# An antibody Fv against a bacterial Trm112 family protein

The starting design is a 232-residue antibody Fv that sits across a loop and the adjoining helix of its target, a bacterial Trm112 family protein.

Target: MVAQALLDILVCPESKQELRPAEPGLLARLNGRMAAGTLINRGGEQVKESLEEGLVREDGRLLFPVRQNIPIMLIEEAIPLVD

Starting design: VH: EVQLVQSGAEVKKPGSSVKVSCKASGYTFRNYNISWVRQAPGQGLEWMGEILLLSGVIYYAQKFQGRVTITADESTSTAYMELSSLRSEDTAVYYCAREHAILPLGTDYWGQGTLVTVSS VL: NFMLTQPHSVSESPGKTVTISCTRSSGSIRPKYLQWYQQRPGSAPTTVIYRGTNRPSGVPDRFSGSIDSSSNSASLTISGLKTEDEADYYCQSLDTSVHDYVFGGGTKLTVL

This is the structural model for those sequences.
């Protein structure tokens, strides 16, 4: 779990928008696409590791993966949530 | 020690352009956004735009859209702001400032300011 | 964009307390993006409050920030006023919908 104090201050490095924890249903849908080999990050790379946590941008258009309680705040690793 | 050192004062004619530099030192340049703020004599602070180095995205205030260009050179840790089609009301002190890319801790360091005077 | 409205000037005696308001015109005030800057004559601004209520290192604890969501405003309070507090004070916030920073008009504090 990402610490609440960190969640309260993190912003997107592309838009400065606030971030919120991803709902389990969204993570399940994304992991389904990961298992099917169809989940692509902003860097154009296939996501090959399941998402246990993620941070969704205020506008709902982008997700930052959380790995071992560490938010991956790199735009190229972020996952688009709308086409 | 963190520093933002700006280029020197300039006197310009109406219709010309000015390019102000802001050289950063003492920190990892790409981890901070660089913003530009101006202040006309006797007036308040006015945000002009910023460059978000982690993402490569540049934002401009709507007031300056089309006249301002913000760039950076990571190899020299230097940001630039160019304002074109100068008018007398563009006479101001121009500041660069930094803010952490992902932690909104406010603007913690400011350049010393660059006076740009636009006169005919 | 929204506007941030500040009083043009305030004055108070040394040792007293002053409060400077900053009212957002539309949309809810957002503490995460709310800063206060102090600018002494002839100098660059410096941050005295960030994220609505937090003081940077080196800023005296007599400076405090607060948010009042019911009036859609932020306040900077300076207690134990000193003559060196005489300066212009600006609030600032971000409009994330268009990515544009807004400054208040500034407040000149005179310490009499």
């Amino acid at each position: 779990m990402v610490a609440q104090a960190l969640l309260d201050i993190l912003v997107c490095p592309e838009s400065k928008q606030e971030l919120r924890p991803a709902e389990p249903g969204l993570l399940a849908r994304l992991n389904g696409r990961m298992a099917a080999g169809t989940l692509i990050n902003r860097g154009g790379e296939q996501v090959k590791e399941s998402l246990e946590e993620g941070l969704v941008r205020e506008d709902g258009r982008l997700l930052f993966p959380v790995r071992q309680n560490i938010p991956i705040m790199l735009i190229e690793e972020a996952i688009p949530l709308v086409d | 020690e963190v520093q933002l050192v700006q280029s020197g004062a300039e006197v310009k004619k109406p219709g010309s352009s000015v390019k102000v530099s802001c050289k950063a030192s003492g920190y990892t340049f790409r981890n901070y956004n660089i913003s530009w703020v101006r202040q006309a004599p006797g007036q308040g602070l006015e945000w002009m735009g910023e460059i978000l180095l982690l993402s490569g995205v540049i934002y401009y205030a709507q007031k300056f859209q089309g006249r301002v260009t913000i760039t950076a050179d990571e190899s020299t840790s230097t940001a630039y702001m160019e304002l074109s089609s100068l008018r007398s009301e563009d006479t101001a002190v121009y500041y660069c400032a930094r803010e952490h890319a992902i932690l909104p801790l406010g603007t913690d360091y400011w350049g010393q300011g660059t006076l740009v005077t636009v006169s005919s | 964009n929204f506007m941030l409205t500040q009083p043009h000037s305030v004055s108070e005696s040394p040792g007293k307390t002053v409060t400077i308001s900053c009212t957002r015109s539309s949309g809810s005030i957002r503490p995460k993006y709310l800063q206060w800057y102090q600018q002494r004559p002839g100098s660059a601004p410096t941050t005295v409050i960030y994220r609505g209520t937090n003081r940077p290192s080196g800023v005296p604890d007599r400076f405090s920030g607060s948010i009042d969501s019911s009036s859609n405003s932020a306040s900077l309070t300076i207690s134990g006023l000193k003559t060196e507090d005489e300066a212009d004070y600006y609030c600032q916030s971000l409009d994330t919908s268009v990515h544009d920073y807004v400054f208040g008009g500034g407040t000149k504090l005179t310490v009499l």

All structures here are predicted, and every binding outcome is computed from them rather than measured. Numbering runs sequentially along each chain. Binder residues carry VH or VL, and residues without a chain label are the target's.

Target Lys16 lies at the center of the site, forming salt bridges with VH Glu50 and VH Glu99 and a hydrogen bond with VL Tyr101. CDR-H3 covers a hydrophobic patch of Ile9, Leu10, Val11, Pro13 and Met73. CDR-H2 rests against Pro13 and Glu14, while CDR-L1 presents positive charge to Glu18 and Glu58. Each variant is built on and compared with the baseline, the best design so far.

## VH Asn33→Tyr, VH Ile102→Glu and VL Tyr33→Trp

With these edits in place, the binder is predicted to underperform the baseline by a wide margin. In the baseline, VH Asn33 grazes Lys16, VH Ile102 lies against Leu10, Pro13 and Met73, and VL Tyr33 hydrogen-bonds to the backbone of Lys16 and Glu18.

The variant cannot be placed reliably on the target, so there are no new contacts to compare. A charge on the hydrophobic patch and larger rings near Lys16 are plausible costs, but cannot be separated. The starting design remains the baseline.

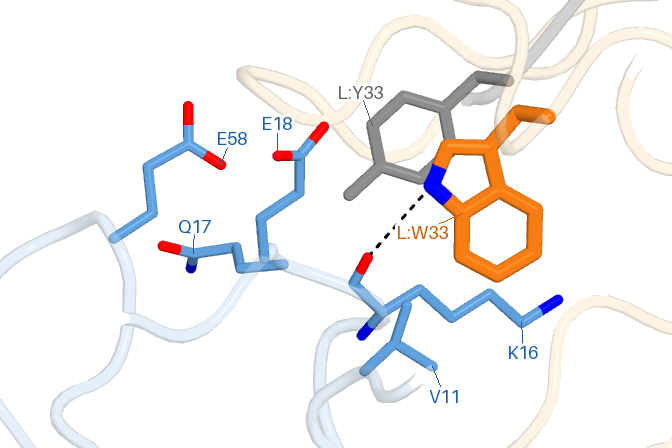
VL Tyr33→Trp, with the old side chain in gray, the new one in orange, and target Val11, Lys16, Gln17, Glu18 and Glu58 in blue. In every panel, a dashed line is a polar contact in that particular model; the text goes by what most predictions agree on, which may be fewer bonds.

## VH Ser55→Ala

With this CDR-H2 edit, the binder's predicted hold on the target tightens. Serine hydrogen-bonds to the backbone of Pro13 and touches Glu14, whereas alanine keeps only the Glu14 contact. VH Ile102 also loses its backbone bond to Val11 and its contact with Pro13, and VH Pro104 leaves Val11.

These losses do not explain the gain, though a methyl group may be cheaper to bury here than a hydroxyl. The edit is carried forward.

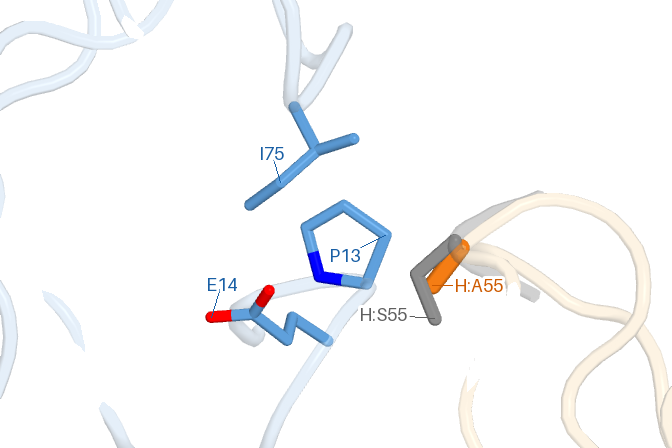
VH Ser55→Ala beside target Pro13, Glu14 and Ile75.

## VH Pro104→Ile, VL Arg30→Asn and VL Tyr33→Lys

Carrying these edits, the binder forms a modelled interaction far stronger than the baseline's. VH Pro104 touches Ile9 but has no backbone NH to donate. Isoleucine makes a backbone-to-backbone hydrogen bond with Ile9 and packs against both Ile9 and Val11.

In CDR-L1, VL Asn30 replaces arginine's salt bridges to Glu18 and Glu58 with a hydrogen bond to Glu18. VL Lys33 keeps tyrosine's bond to the Lys16 backbone but gives up the ring's packing. The new CDR-H3 backbone bond is a plausible source of the gain, although no edit is isolated. All three join the baseline.

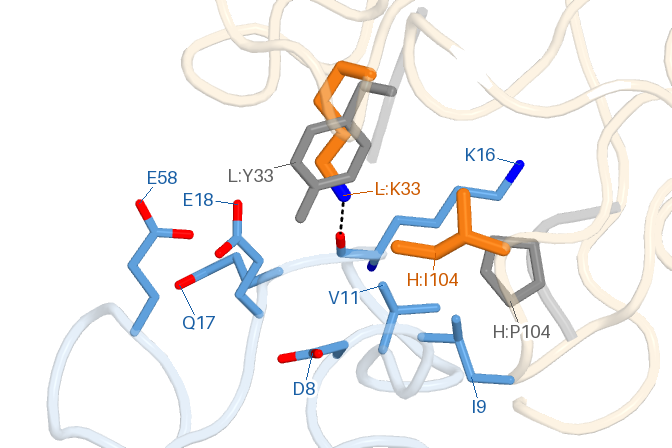
VL Tyr33→Lys and VH Pro104→Ile, with target residues including Ile9, Val11, Lys16 and Glu18.

## VH Ile104→Asn and VL His99→Tyr

Against the baseline, this pair is predicted to make a better binder. VH Asn104 loses isoleucine's contact with Val11 but retains the backbone bond and packing at Ile9. In CDR-L3, VL Tyr99 covers Ser15 as well as Lys16, which histidine already touches, and VL Thr96 now meets Lys16 too.

The larger ring may cover the target loop more fully, but either edit could be responsible. Both are kept.

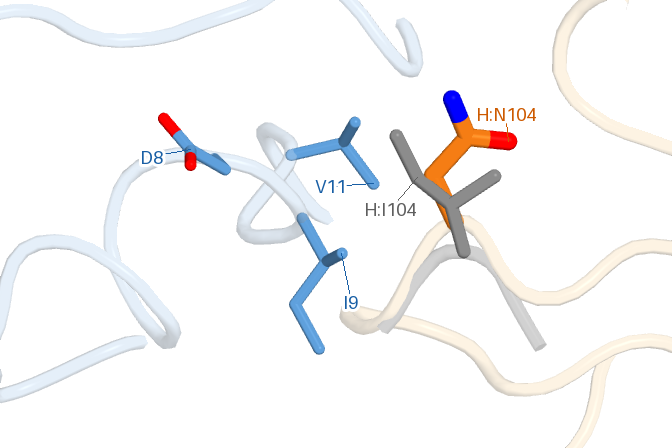
VH Ile104→Asn near target Asp8, Ile9 and Val11.

## VH Leu54→Trp, VH Leu103→Phe and VL Tyr99→Phe

With these edits in place, the binder is predicted to roughly match the baseline. Where VH Leu54 only skims the target, tryptophan lies on Pro13 and Leu74 and hydrogen-bonds to the Met73 backbone. VH Phe103 extends from Ile9 to Leu10, which VH Ile102 no longer touches.

VL Phe99 covers Ser15 and Lys16 as tyrosine does, suggesting that those contacts need no hydroxyl. The added packing brings no net gain, and the baseline stands.

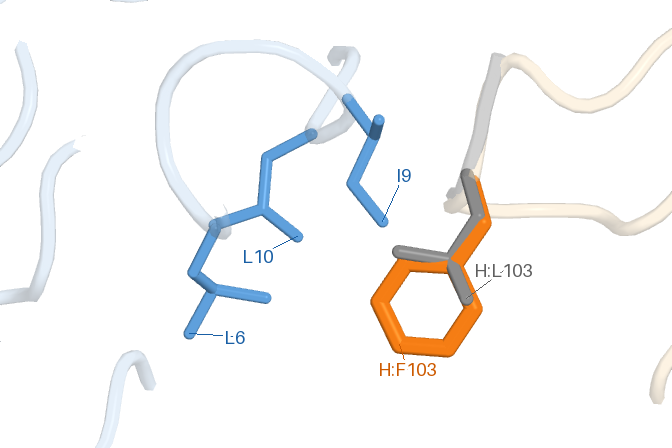
VH Leu103→Phe with target Leu6, Ile9 and Leu10.

## VH Ile102→Leu

With this edit, the computed hold on the target is essentially unchanged. In the current baseline, isoleucine touches Leu10, Pro13 and Met73 and again pairs its backbone with Val11. Leucine keeps all of this except Leu10, so the patch seems tolerant of a change in branching. Isoleucine stays.

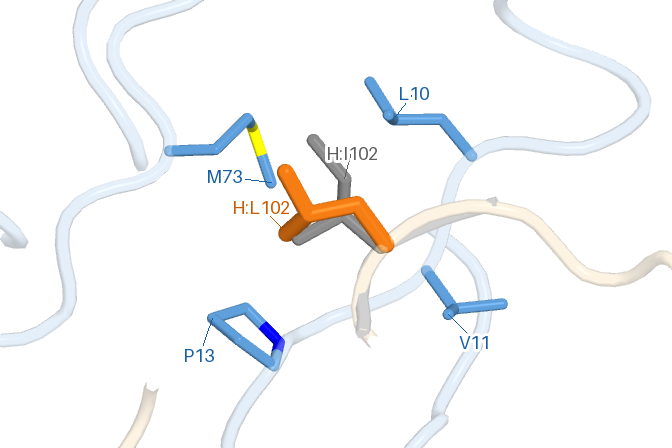
VH Ile102→Leu among target Leu10, Val11, Pro13 and Met73.

## VH Ala55→Trp

Carrying tryptophan here, the binder is expected to interact far more weakly than the baseline. Alanine fits against Pro13 and Glu14. Tryptophan leaves Pro13, hydrogen-bonds to Glu14 and reaches Ile75.

Farther away, VH Ile102 loses Leu10 and VL Lys32 loses its salt bridge to Glu18. The bulky ring probably disturbs how the whole Fv sits, outweighing its local contacts. Alanine is retained.

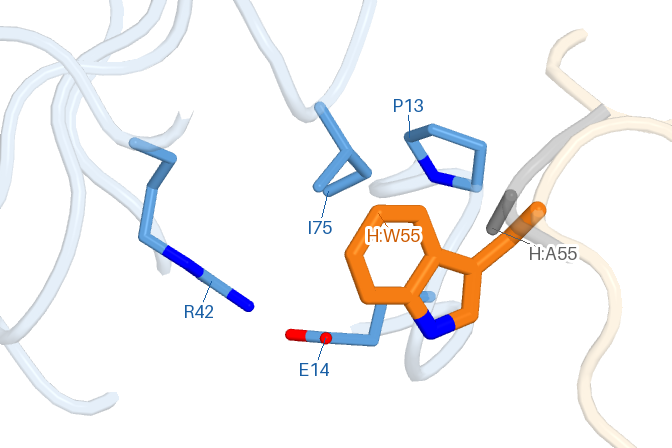
VH Ala55→Trp with target Pro13, Glu14, Arg42 and Ile75.

## VL Lys33→Tyr

Against the baseline, restoring tyrosine is predicted to leave binding about the same. Both residues hydrogen-bond to the Lys16 backbone, but in this baseline lysine also packs against Lys16 and forms a salt bridge with Glu18. Those extra contacts disappear, as does the bridge from VH Glu50 to Lys16, at no evident cost.

This suggests that VL Tyr33→Lys is not the main source of the earlier three-edit gain. Lysine stays in the baseline.

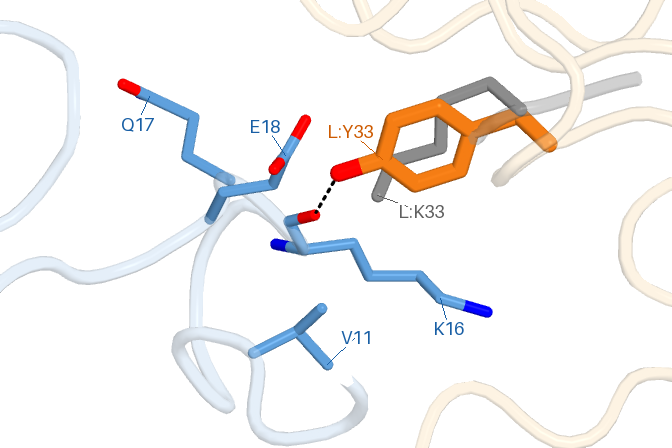
VL Lys33→Tyr beside target Val11, Lys16, Gln17 and Glu18.

## VH Asn33→Asp and VH Asn104→Ala

With this pair in place, the modelled binder appears about level with the baseline. In CDR-H1, VH Asp33 turns a glancing contact with Lys16 into a salt bridge. VH Ala104 loses asparagine's packing against Ile9 but keeps the backbone bond.

Lys16 already has acidic partners, so another may add little, or the edits may offset each other. Neither is adopted.

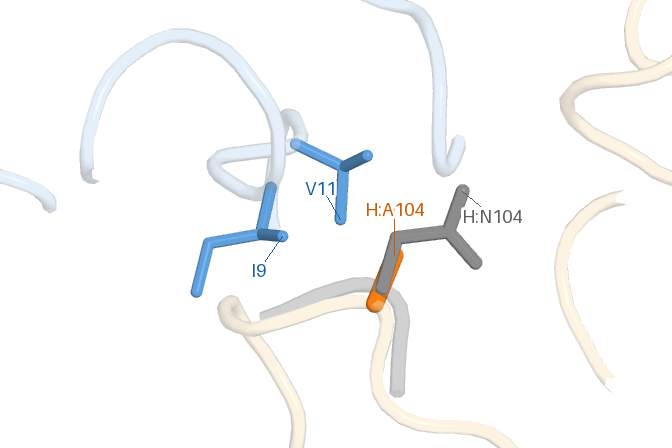
VH Asn104→Ala next to target Ile9 and Val11.

## VH Asn104→Ala, VL Asn30→Arg and VL Lys32→Gly

With these edits, the predicted hold stays much as it is. VH Ala104 again preserves the backbone bond to Ile9. VL Gly32 gives up lysine's salt bridge to Glu18, while VL Arg30 bridges to Glu18 and Glu58 in place of an asparagine that by now has no stable contact.

One positive charge in CDR-L1 may be standing in for another. The baseline is unchanged.

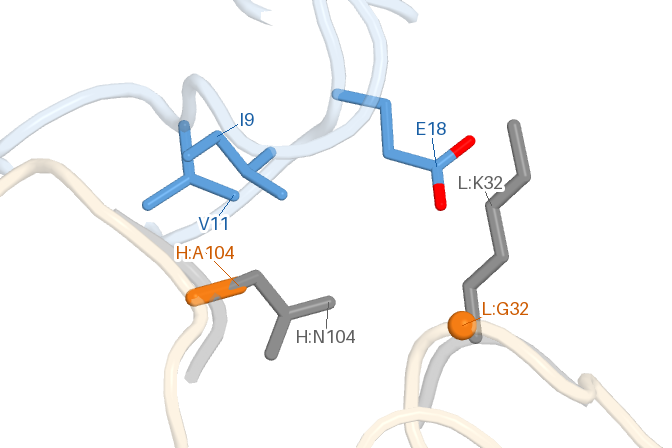
VH Asn104→Ala and VL Lys32→Gly with target Ile9, Val11 and Glu18.

## VH Leu103→Phe

Carrying this edit alone, the binder forms a computed interaction comparable to the baseline's. Leucine touches only Ile9, while phenylalanine also reaches Leu6 and Leu10. Alongside it, VH Leu105 gains packing against Ile9 and VH Asn104 loses it. Leucine may already supply what this hydrophobic surface rewards, and it is retained.

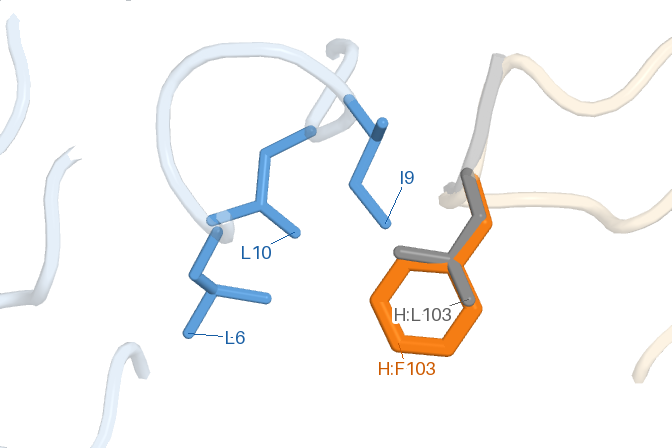
VH Leu103→Phe against target Leu6, Ile9 and Leu10.

## VH Leu52→Ile, VH Leu54→Val and VH Ile102→Arg

Against the baseline, these edits are predicted to give a poorer binder. VH Ile52 only brushes Glu14, where leucine packs, and VH Val54 remains peripheral. VH Arg102 keeps the Val11 backbone bond and the Met73 contact and adds a hydrogen bond to the Met73 backbone, but it leaves Leu10 and Pro13. VH Ala55 also loses Pro13.

A charged side chain probably suits this patch poorly, although thinner CDR-H2 packing could also account for the loss. The edits are dropped.

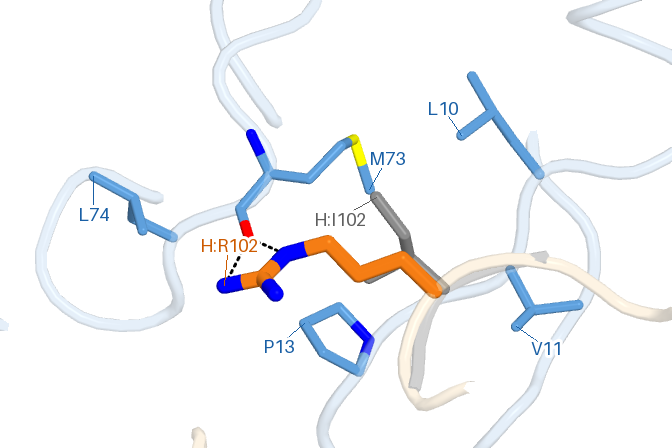
VH Ile102→Arg with target Leu10, Val11, Pro13, Met73 and Leu74.

## VH Ile102→Thr

With threonine in place, the binder is expected to perform about as well as the baseline. Like leucine, it loses Leu10 but keeps Pro13, Met73 and the backbone bond to Val11. A small, uncharged, branched side chain seems sufficient, even with a hydroxyl. The baseline keeps isoleucine.

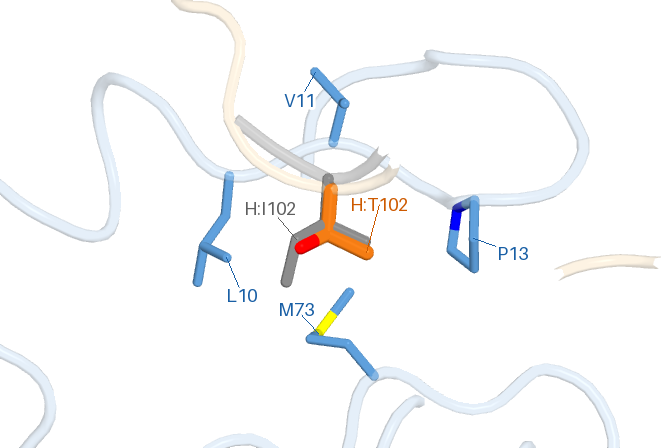
VH Ile102→Thr among target Leu10, Val11, Pro13 and Met73.

## VH Ala55→Met, VH Glu99→Gln and VH Asn104→Ile

With these edits, the modelled hold loosens sharply, and the Fv adopts a different pose. VH Gln99 lacks glutamate's salt bridge to Lys16 and finds no lasting partner. VH Met55 sits on Leu6, Leu10, Pro71 and Met73, away from alanine's site at Pro13 and Glu14. VH Ile104 touches Ala5, Leu6 and Ile9 without the backbone bond.

An earlier baseline accommodates VH Ile104, so the lost charge or the bulk at VH 55 is a likelier cause. None of the edits is kept.

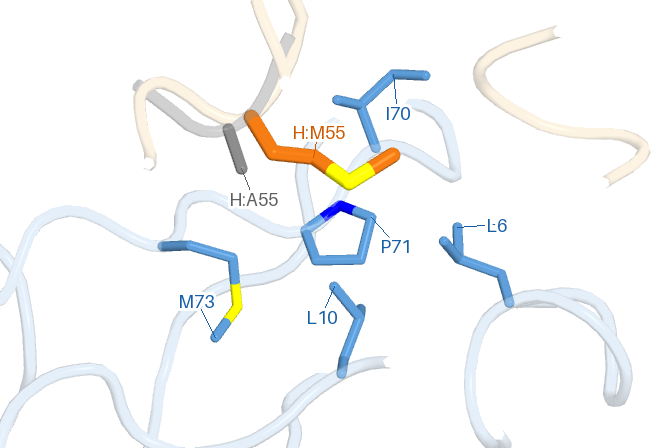
VH Ala55→Met, with the old binder laid onto the new pose, near target Leu6, Leu10, Ile70, Pro71 and Met73.

## VH Ile102→Gly

Carrying glycine here, the binder forms a weaker predicted interaction than the baseline. The backbone bond to Val11 survives, but isoleucine's packing against Leu10, Pro13 and Met73 is gone, and VH Ala55 loses Pro13. Removing the side chain probably leaves the patch uncovered and may make CDR-H3 more flexible. Isoleucine remains.

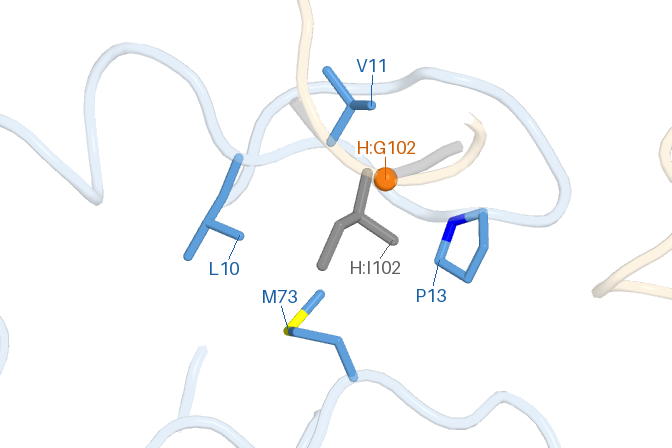
VH Ile102→Gly with target Leu10, Val11, Pro13 and Met73.

## The resulting design

The best design overall is the baseline reached with VH Ile104→Asn and VL His99→Tyr. It differs from the start by VH Ser55→Ala, VH Pro104→Asn, VL Arg30→Asn, VL Tyr33→Lys and VL His99→Tyr. It is predicted to bind far better than the start, and its interface is modelled with confidence.

Final design: VH: EVQLVQSGAEVKKPGSSVKVSCKASGYTFRNYNISWVRQAPGQGLEWMGEILLLAGVIYYAQKFQGRVTITADESTSTAYMELSSLRSEDTAVYYCAREHAILNLGTDYWGQGTLVTVSS VL: NFMLTQPHSVSESPGKTVTISCTRSSGSINPKKLQWYQQRPGSAPTTVIYRGTNRPSGVPDRFSGSIDSSSNSASLTISGLKTEDEADYYCQSLDTSVYDYVFGGGTKLTVL

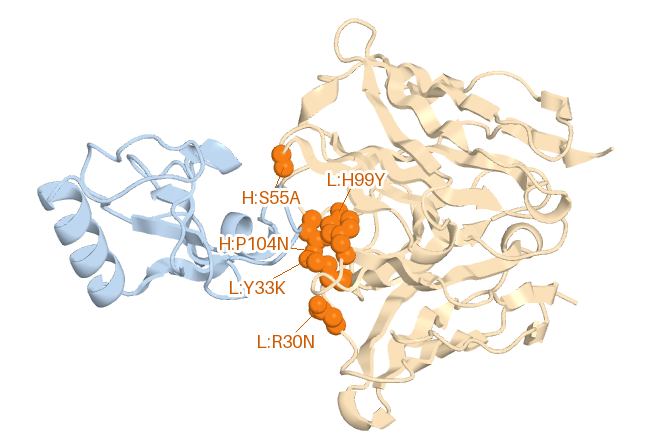
The whole final complex, with the target in pale blue, the binder in pale orange and the side chains that differ from the start as orange spheres.

## What this target wants from a binder

The predictions favor surrounding Lys16 with acidic side chains at VH 50 and VH 99, a hydrogen-bonding tyrosine at VL 101 and an aromatic ring at VL 99, though none is tested alone. CDR-L1 supplies positive charge near Glu18, and its exact placement seems flexible.

Along the hydrophobic patch, they favor a CDR-H3 whose backbone pairs with Ile9 and Val11. VH 102 needs an uncharged side chain that can pack, with isoleucine, leucine and threonine about equal. VH 103 takes leucine or phenylalanine. At VH 104, asparagine, isoleucine and alanine can all make the backbone bond that proline lacks. In CDR-H2, alanine is the best residue tried at VH 55.

The predictions argue directly against tryptophan at VH 55 and glycine at VH 102. On the less certain evidence of combined edits, they also disfavor methionine at VH 55, either charge at VH 102 and neutralizing VH Glu99. Extra contacts at the rim bring no clear predicted gain.